Mutating a nanobody against a WYL domain-containing protein

The target was a WYL domain-containing protein from a Candidatus Woesearchaeota archaeon.

Target sequence: MIEDFIVQPQKMVLYCFSTEHLQKKDKVRFYYALKGRDGKTGIVKLAKIQHIGKGVLLVPYMYDEDVTQFFRVWNLNYKRQKVIVDEETDMVRKP

Starting nanobody (numbered sequentially, not by an antibody scheme): QVQLQESGGGLVQPGGSLTLSCAASGYDFEDYAMGWFRQAPGKENEGVAAIANINGLTTYADSVKGRFTISRDNAKDTVYLRMNSLKPEDTAIYYCASSLLFTRRRELYLYWGQGTQVTVSS

The predicted pose of the binder on its target:
Amino acid sequence: MIEDFIVQPQKMVLYCFSTEHLQKKDKVRFYYALKGRDGKTGIVKLAKIQHIGKGVLLVPYMYDEDVTQFFRVWNLNYKRQKVIVDEETDMVRKP
Amino acid sequence: QVQLQESGGGLVQPGGSLTLSCAASGYDFEDYAMGWFRQAPGKENEGVAAIANINGLTTYADSVKGRFTISRDNAKDTVYLRMNSLKPEDTAIYYCASSLLFTRRRELYLYWGQGTQVTVSS
Repeated sequence: MIEDFIVQPQKMVLYCFSTEHLQKKDKVRFYYALKGRDGKTGIVKLAKIQHIGKGVLLVPYMYDEDVTQFFRVWNLNYKRQKVIVDEETDMVRKP
Repeated sequence: QVQLQESGGGLVQPGGSLTLSCAASGYDFEDYAMGWFRQAPGKENEGVAAIANINGLTTYADSVKGRFTISRDNAKDTVYLRMNSLKPEDTAIYYCASSLLFTRRRELYLYWGQGTQVTVSS
């Protein structure tokens, strides 16, 4: 059975950030917080964030404030912009 | 193995005070925000307070602002909840939890303690 992936415009927040000002040890700790040491326990997984490139996150709108506070806690330089994401027309098959 | 253990719960009269403690082990405590949550019978789990891992930022539910204070001691891997001016509606099982995000949203918390009962009654 082919299941169509229902494509609806979604409100997201695009974050662009830099860790250039951080000491090397803090960069390592930050990326462990972002992705987890095991890839399962970081905020990317927990908040269903799409890590779409180096220094670029696509964040569900409902978690925008939480991610903003995360960046503020880590004293990161960042820019954010609310966006509407129109998912691609590609179909995703479920097993 | 990550463990969070709450203590300090008990029976207290209205208007009284109580301090909860939560000892953490098995992970790098200083990298996590910590939160306190409470569950009363028949009610949804409520994020009562949270404290950031860096800079000491805190947030509170409106129902406890001015009465409750969250704090942490990274040298002891411990988070505290000082509860003053307690009311019967504060009666609940209180849980500590760890998150990589500074938040009161329950679904963003990864590690959870087993809870300690607080009962406020005459």

All structures and effects described here were computed by a prediction model, not measured, and real binding may differ.

(1) The first candidate put arginine in place of Leu101 in the binder's CDR3, and was probably a much worse binder. Leucine had rested against Ile43 and Phe70 of the target, whereas the mutant could not be placed with confidence. Burying a charge between hydrophobic side chains is costly, which may explain the result. The starting design remained the parent.

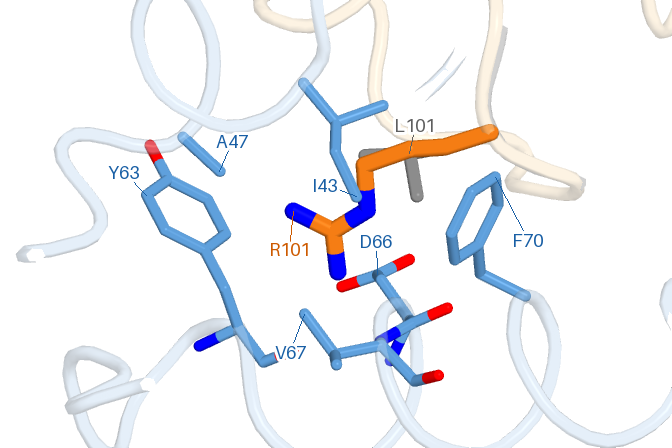
Arginine in place of Leu101, laid onto the parent's pose near target Ile43 and Phe70, with the old side chain gray, the new one orange and target residues blue. Only one of the repeated predictions is pictured each time, with dashes for its possible hydrogen bonds; the text follows the consensus of the predictions, so the two can differ.

(2) Within CDR3, phenylalanine in place of Leu108 and leucine in place of Tyr111 left predicted affinity about the same. Leu108 had touched the target's Ala47, Tyr63 and Asp66. The ring kept the first two and exchanged Asp66 for Leu46, while binder Leu57 picked up target Arg72. Neither residue at position 111 made a lasting contact. The site around position 108 seemed to accept another bulky hydrophobic group, but neither mutation was kept.

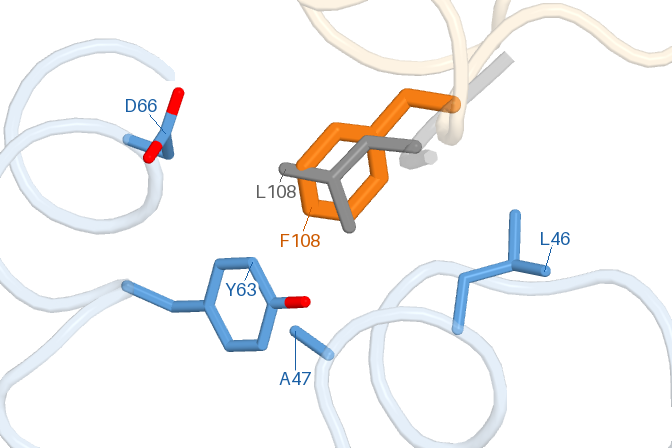
Phenylalanine in place of Leu108, with target Leu46, Ala47, Tyr63 and Asp66.

(3) In terms of predicted binding, serine in place of Arg105 with histidine in place of Leu108 was a long step backward, and left the binder's position uncertain. Arg105 had engaged the target in three ways: a hydrogen bond to the Met62 backbone, packing against Tyr63 and a salt bridge with Asp66. Serine is too short and uncharged to reproduce these, and histidine is more polar than leucine. Either could have been responsible.

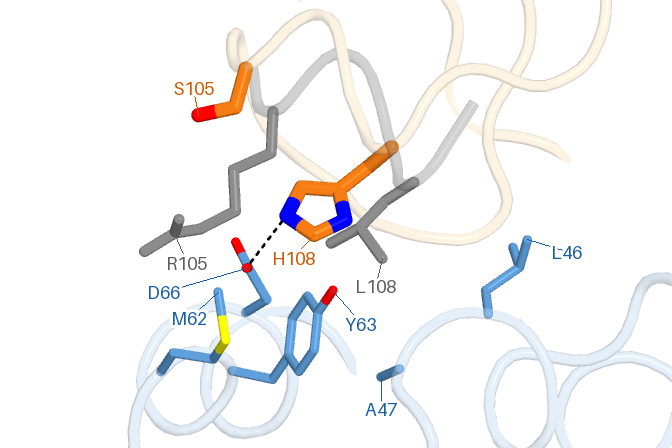
Serine in place of Arg105 and histidine in place of Leu108, with target Leu46, Ala47, Met62, Tyr63 and Asp66.

(4) For tryptophan in place of Asn55 in CDR2 and asparagine in place of Leu100 in CDR3, the model indicated severely impaired binding. Asn55 had only grazed the target's Arg72 and Val73, while Leu100 had covered its Ala33 and Gly42. No reliable complex emerged. Crowding by tryptophan and a polar amide on a nonpolar surface were both plausible causes.

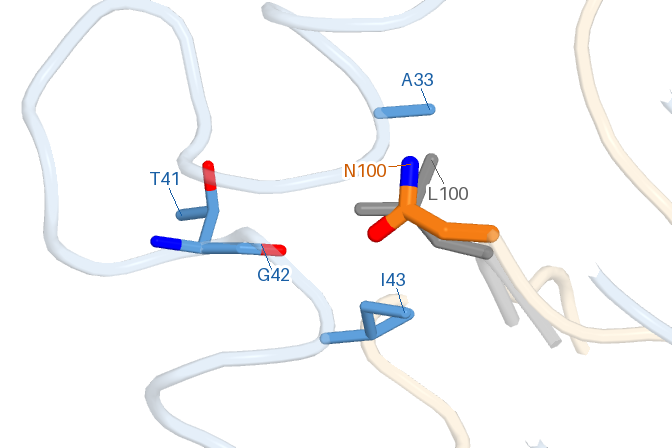
Asparagine in place of Leu100, with target Ala33, Thr41, Gly42 and Ile43.

(5) When introduced into CDR2, arginine in place of Ile54 improved predicted binding. Isoleucine had lain against the target's Val73 and Trp74. Arginine preserved both contacts and added a salt bridge with target Asp26, and binder Asn55 settled onto Val73. Its long hydrocarbon stem apparently did the isoleucine's job while its charged tip reached a new partner. This candidate became the parent.

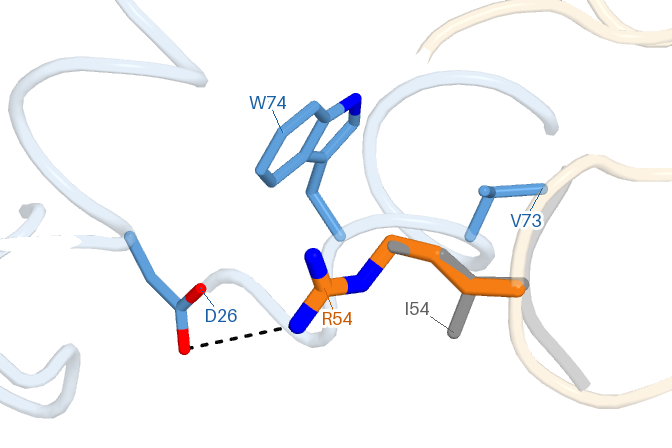
Arginine in place of Ile54, with target Asp26, Val73 and Trp74.

(6) Glycine in place of both Asp28 in CDR1 and Leu108 gave what was probably a far weaker binder. In this parent Asp28 only brushed target Arg37, but Leu108 sat among the target's Leu46, Ala47, Tyr63 and Asp66. Gly28 held no contact and Gly108 scarcely reached Leu46. Binder Glu107 also lost its hydrogen bond and packing with Tyr63. New contacts from binder Tyr27 to Arg37 and binder Leu101 to Asp66 evidently did not compensate.

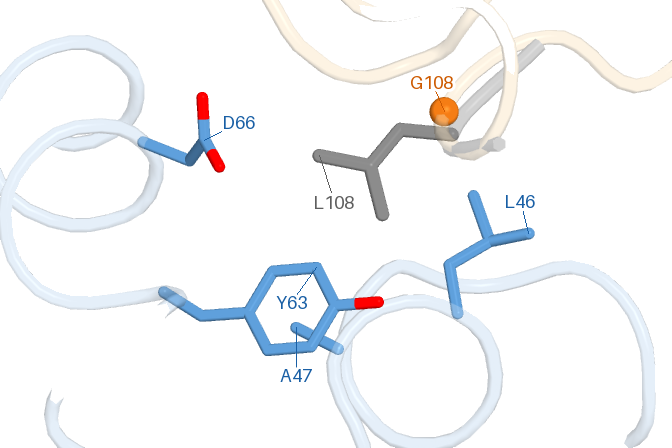
Glycine in place of Leu108, with target Leu46, Ala47, Tyr63 and Asp66.

(7) Threonine in place of Arg54, together with alanine in place of Leu108, sharply decreased the binder's expected affinity. The model found no dependable way to seat this candidate. Both mutations shortened well-connected side chains, one that had reached target Asp26, Val73 and Trp74, and one that had filled the site by target Leu46 and Tyr63. Their shares of the loss could not be separated.

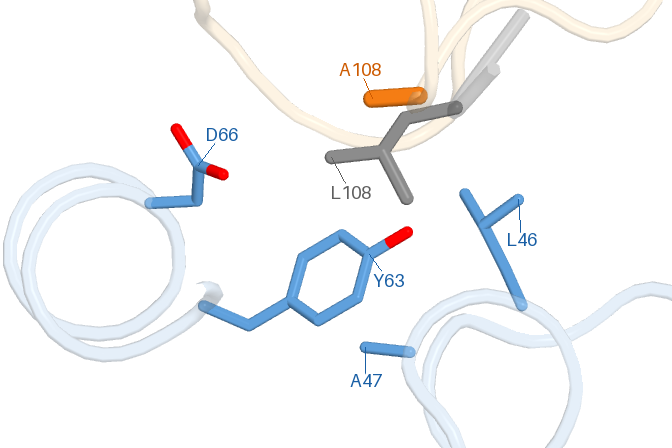
Alanine in place of Leu108, with target Leu46, Ala47, Tyr63 and Asp66.

(8) Glutamate in place of Tyr111 was a step backward from the parent in predicted binding. Tyrosine had just skimmed target Thr41, glutamate made no steady contact, and binder Ala52 gained one with target Val73. These small shifts did not explain the result. Since leucine had been tolerated here in candidate 2, the added negative charge may have been unfavorable.

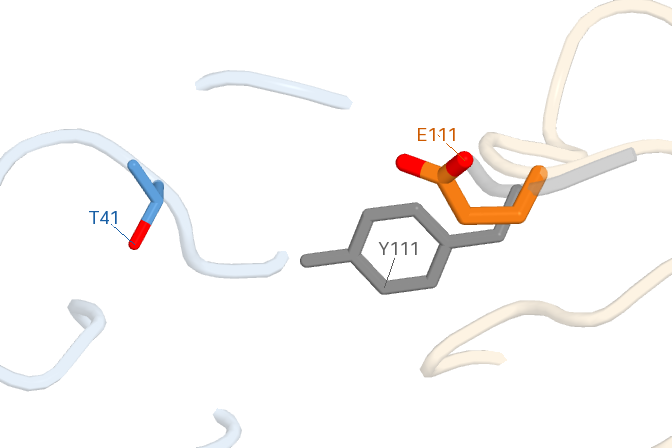
Glutamate in place of Tyr111, with target Thr41.

(9) The model's verdict on tryptophan in place of Asp31 in CDR1 and tyrosine in place of Arg105 was impaired binding. Trp31 traded a salt bridge with target Arg29 for packing on Arg29 and Trp74, and binder Asp28 took over the bridge. Tyr105 kept the hydrogen bond to the target's Met62 backbone and lay against Met62, Tyr63 and Asp66, but could not pair with the Asp66 charge. Binder Arg54 also lost target Asp26 and Trp74. Extra packing seemed a poor exchange for the lost charge pairs.

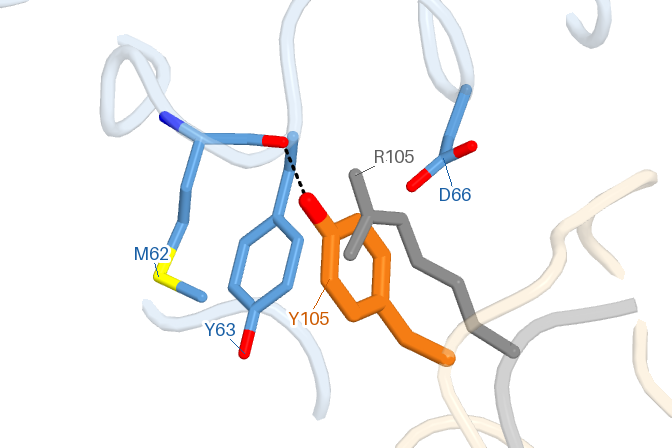
Tyrosine in place of Arg105, with target Met62, Tyr63 and Asp66.

(10) Introduced alone, threonine in place of Arg54 greatly impaired predicted binding. The salt bridge with target Asp26 and the packing on Trp74 vanished, leaving a faint touch on Val73, and binder Asn55 lost its hold on Val73 as well. Compared with isoleucine and arginine, threonine probably offered too little nonpolar surface, and it had no charge for Asp26.

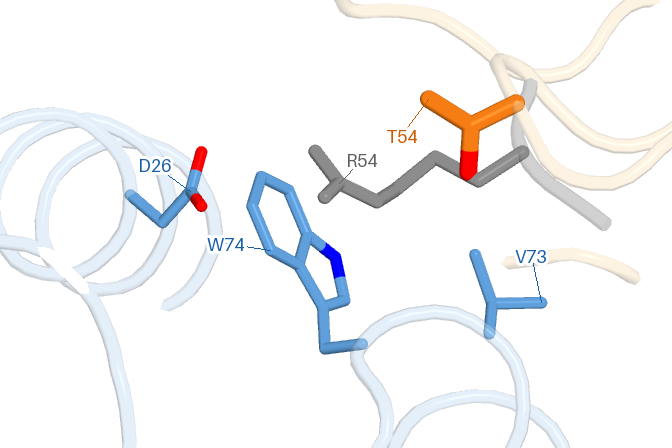
Threonine in place of Arg54, with target Asp26, Val73 and Trp74.

(11) Tyrosine in place of Leu100 probably made a better binder. It retained leucine's contacts with target Ala33 and Gly42 and extended to Thr41. In CDR2, Ala52 replaced Asn55 against target Val73. Small target residues leave an open surface that a flat ring can cover, which may account for the gain. This candidate became the parent, carrying Arg54 and Tyr100.

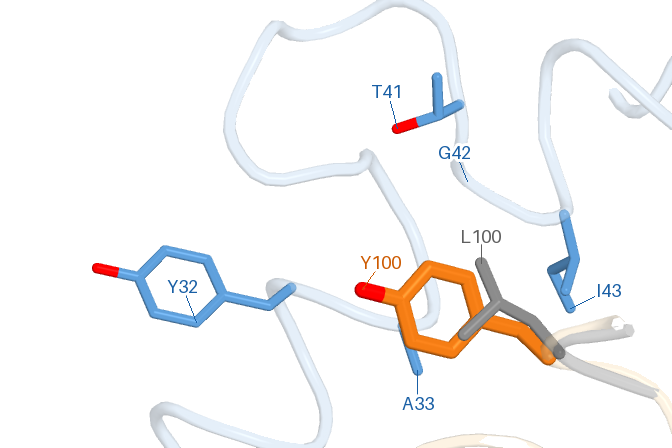
Tyrosine in place of Leu100, with target Tyr32, Ala33, Thr41, Gly42 and Ile43.

(12) Within this parent, glycine in place of Leu108 markedly decreased predicted affinity. Of leucine's four target partners, only a marginal contact with Leu46 survived. Binder Glu107 again let go of target Tyr63, and binder Leu101 lost target Phe70. Thus this mutation sufficed for a large loss without the Asp28 mutation of candidate 6. Leu108 appeared both to fill its own site and to steady the surrounding loop.

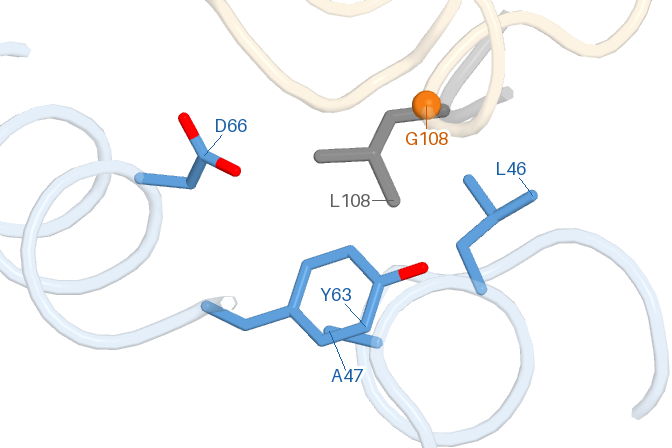
Glycine in place of Leu108, with target Leu46, Ala47, Tyr63 and Asp66.

(13) For predicted binding, leucine in place of Asn53 in CDR2 was a setback. Asparagine had hardly touched the target's Val73 and Trp74, and leucine packed against both. However, binder Ala52 and Phe102 lost Val73, and Tyr100 lost target Thr41. The bulkier side chain may have won its contacts by displacing its neighbors.

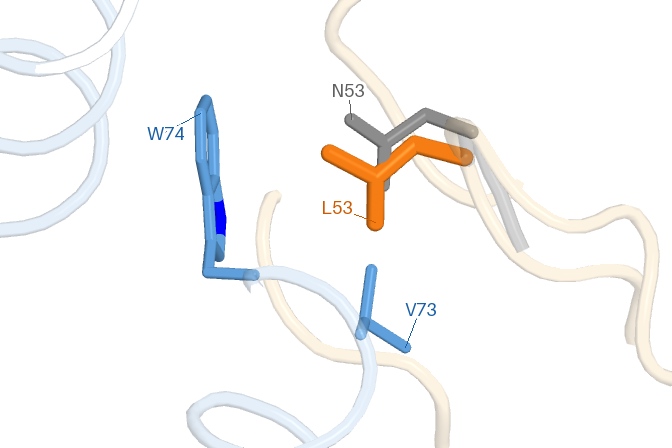
Leucine in place of Asn53, with target Val73 and Trp74.

(14) For proline in place of Asn53 and alanine in place of Leu57, both in CDR2, the model indicated improved binding. Pro53 nestled against target Val73, while Ala57 gave up leucine's slight contact with target Gln69. Binder Arg54 gained a hydrogen bond to the Val73 backbone, Ala52 left Val73, and Tyr100 shifted from target Thr41 and Gly42 toward Tyr32. Compact, rigid proline may have shaped the loop favorably, but neither mutation was tested alone. Both passed into the new parent.

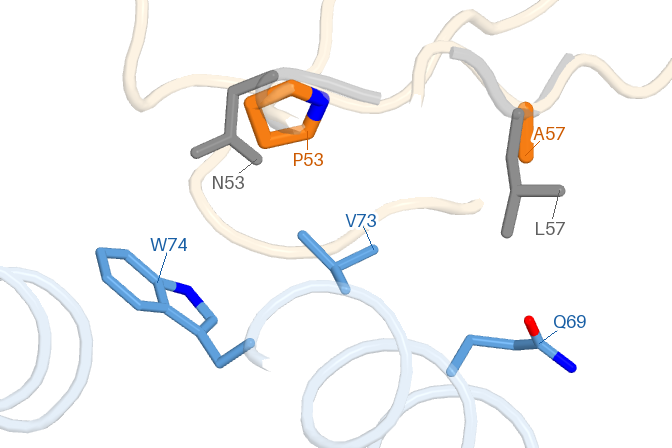
Proline in place of Asn53 and alanine in place of Leu57, with target Gln69, Val73 and Trp74.

(15) Introduced together, alanine in place of Asp31 and tyrosine in place of Phe102 in CDR3 impaired predicted binding. Tyr102 pressed on target Gln69 and Val73, which phenylalanine had only skirted. Ala31 lost the salt bridge with target Arg29, and binder Asp28 switched to Arg29 from Arg37. Binder Arg54 no longer sat near the like charge of Arg29, but the net loss of a salt bridge may have mattered more. The parent was retained.

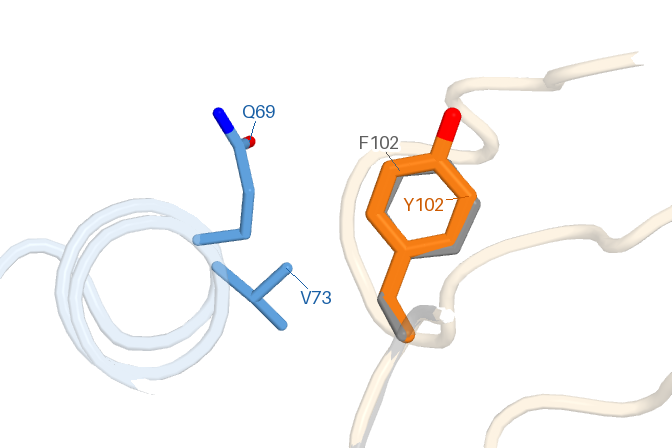
Tyrosine in place of Phe102, with target Gln69 and Val73.

(16) Isoleucine in place of Leu101 with methionine in place of Leu108 probably yielded a worse binder. Ile101 kept target Ile43 and gained Leu46, but lost Asp66 and Phe70. Met108 held target Leu46, Ala47 and Tyr63 but not Asp66, and binder Glu107 came away from Tyr63. Both substitutions preserved hydrophobicity, suggesting that shape also mattered at one or both positions.

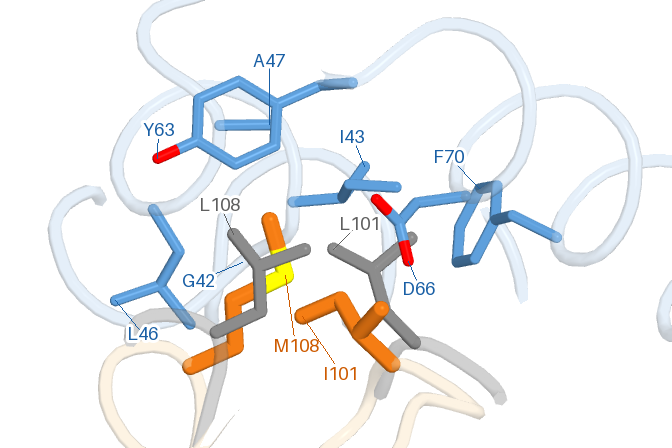
Isoleucine in place of Leu101 and methionine in place of Leu108, with target Ile43, Leu46, Ala47, Tyr63, Asp66 and Phe70.

(17) Aspartate in place of Arg105, combined with methionine in place of Leu108, decreased the binder's expected affinity. Asp105 kept none of arginine's contacts, and Met108 reached only target Leu46 and Tyr63. Binder Thr103 lost its hydrogen bond to target Asp66, and Glu107 again lost Tyr63. Repulsion between the new carboxylate and Asp66 was plausible, although methionine may have contributed to the loss.

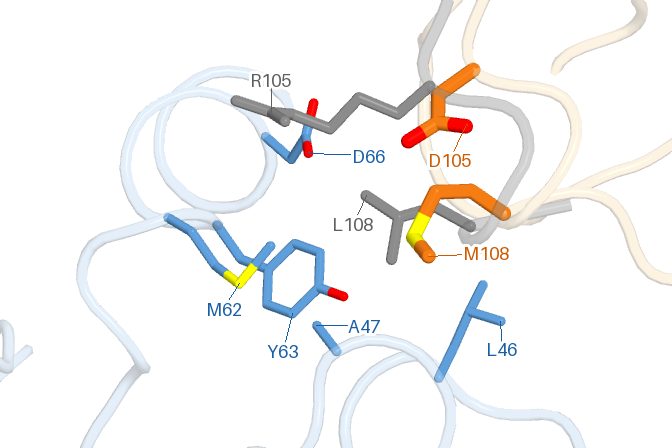
Aspartate in place of Arg105 and methionine in place of Leu108, with target Leu46, Ala47, Met62, Tyr63 and Asp66.

Candidate 14 was the best design overall, carrying Pro53, Arg54, Ala57 and Tyr100. Its interface was modelled confidently, and it was predicted to bind far better than the starting nanobody.

Final sequence: QVQLQESGGGLVQPGGSLTLSCAASGYDFEDYAMGWFRQAPGKENEGVAAIAPRNGATTYADSVKGRFTISRDNAKDTVYLRMNSLKPEDTAIYYCASSYLFTRRRELYLYWGQGTQVTVSS

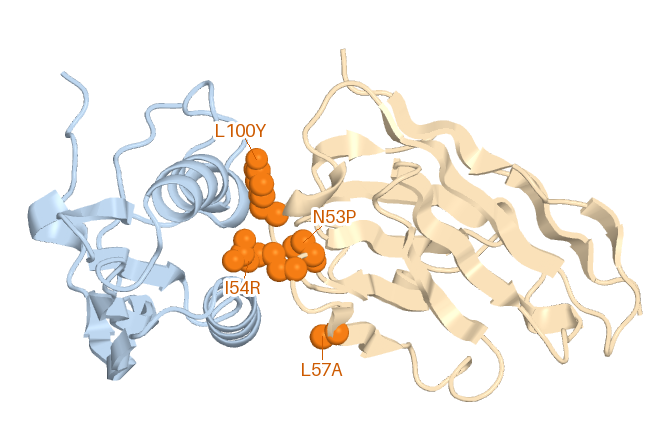
The final complex, with the target pale blue, the binder pale orange and side chains that differ from the start as orange spheres.

The predictions favored a hydrophobic core supplied by CDR3, with leucine at binder position 101 against target Ile43 and Phe70, and a bulky nonpolar residue at 108 against Leu46, Ala47 and Tyr63. Leucine served there, and phenylalanine appeared tolerable. Tyrosine was preferred at 100, over target Tyr32 and Ala33. Beside this core, the best design used Thr103 and Arg105 to engage target Asp66, and Glu107 to hydrogen bond with Tyr63.

In CDR2, the predictions favored arginine at 54, spanning target Val73, Trp74 and Asp26, along with the pairing of Pro53 and Ala57. In CDR1, acidic residues at 28, 30 and 31 matched the target's Arg37 and Arg29. The model disfavored arginine at 101, glycine at 108, threonine at 54, leucine at 53 and glutamate at 111. Every candidate that replaced Arg105 or Asp31 also fared worse, though each carried a second mutation. Added packing tended to help the prediction when the existing salt bridges and core contacts survived.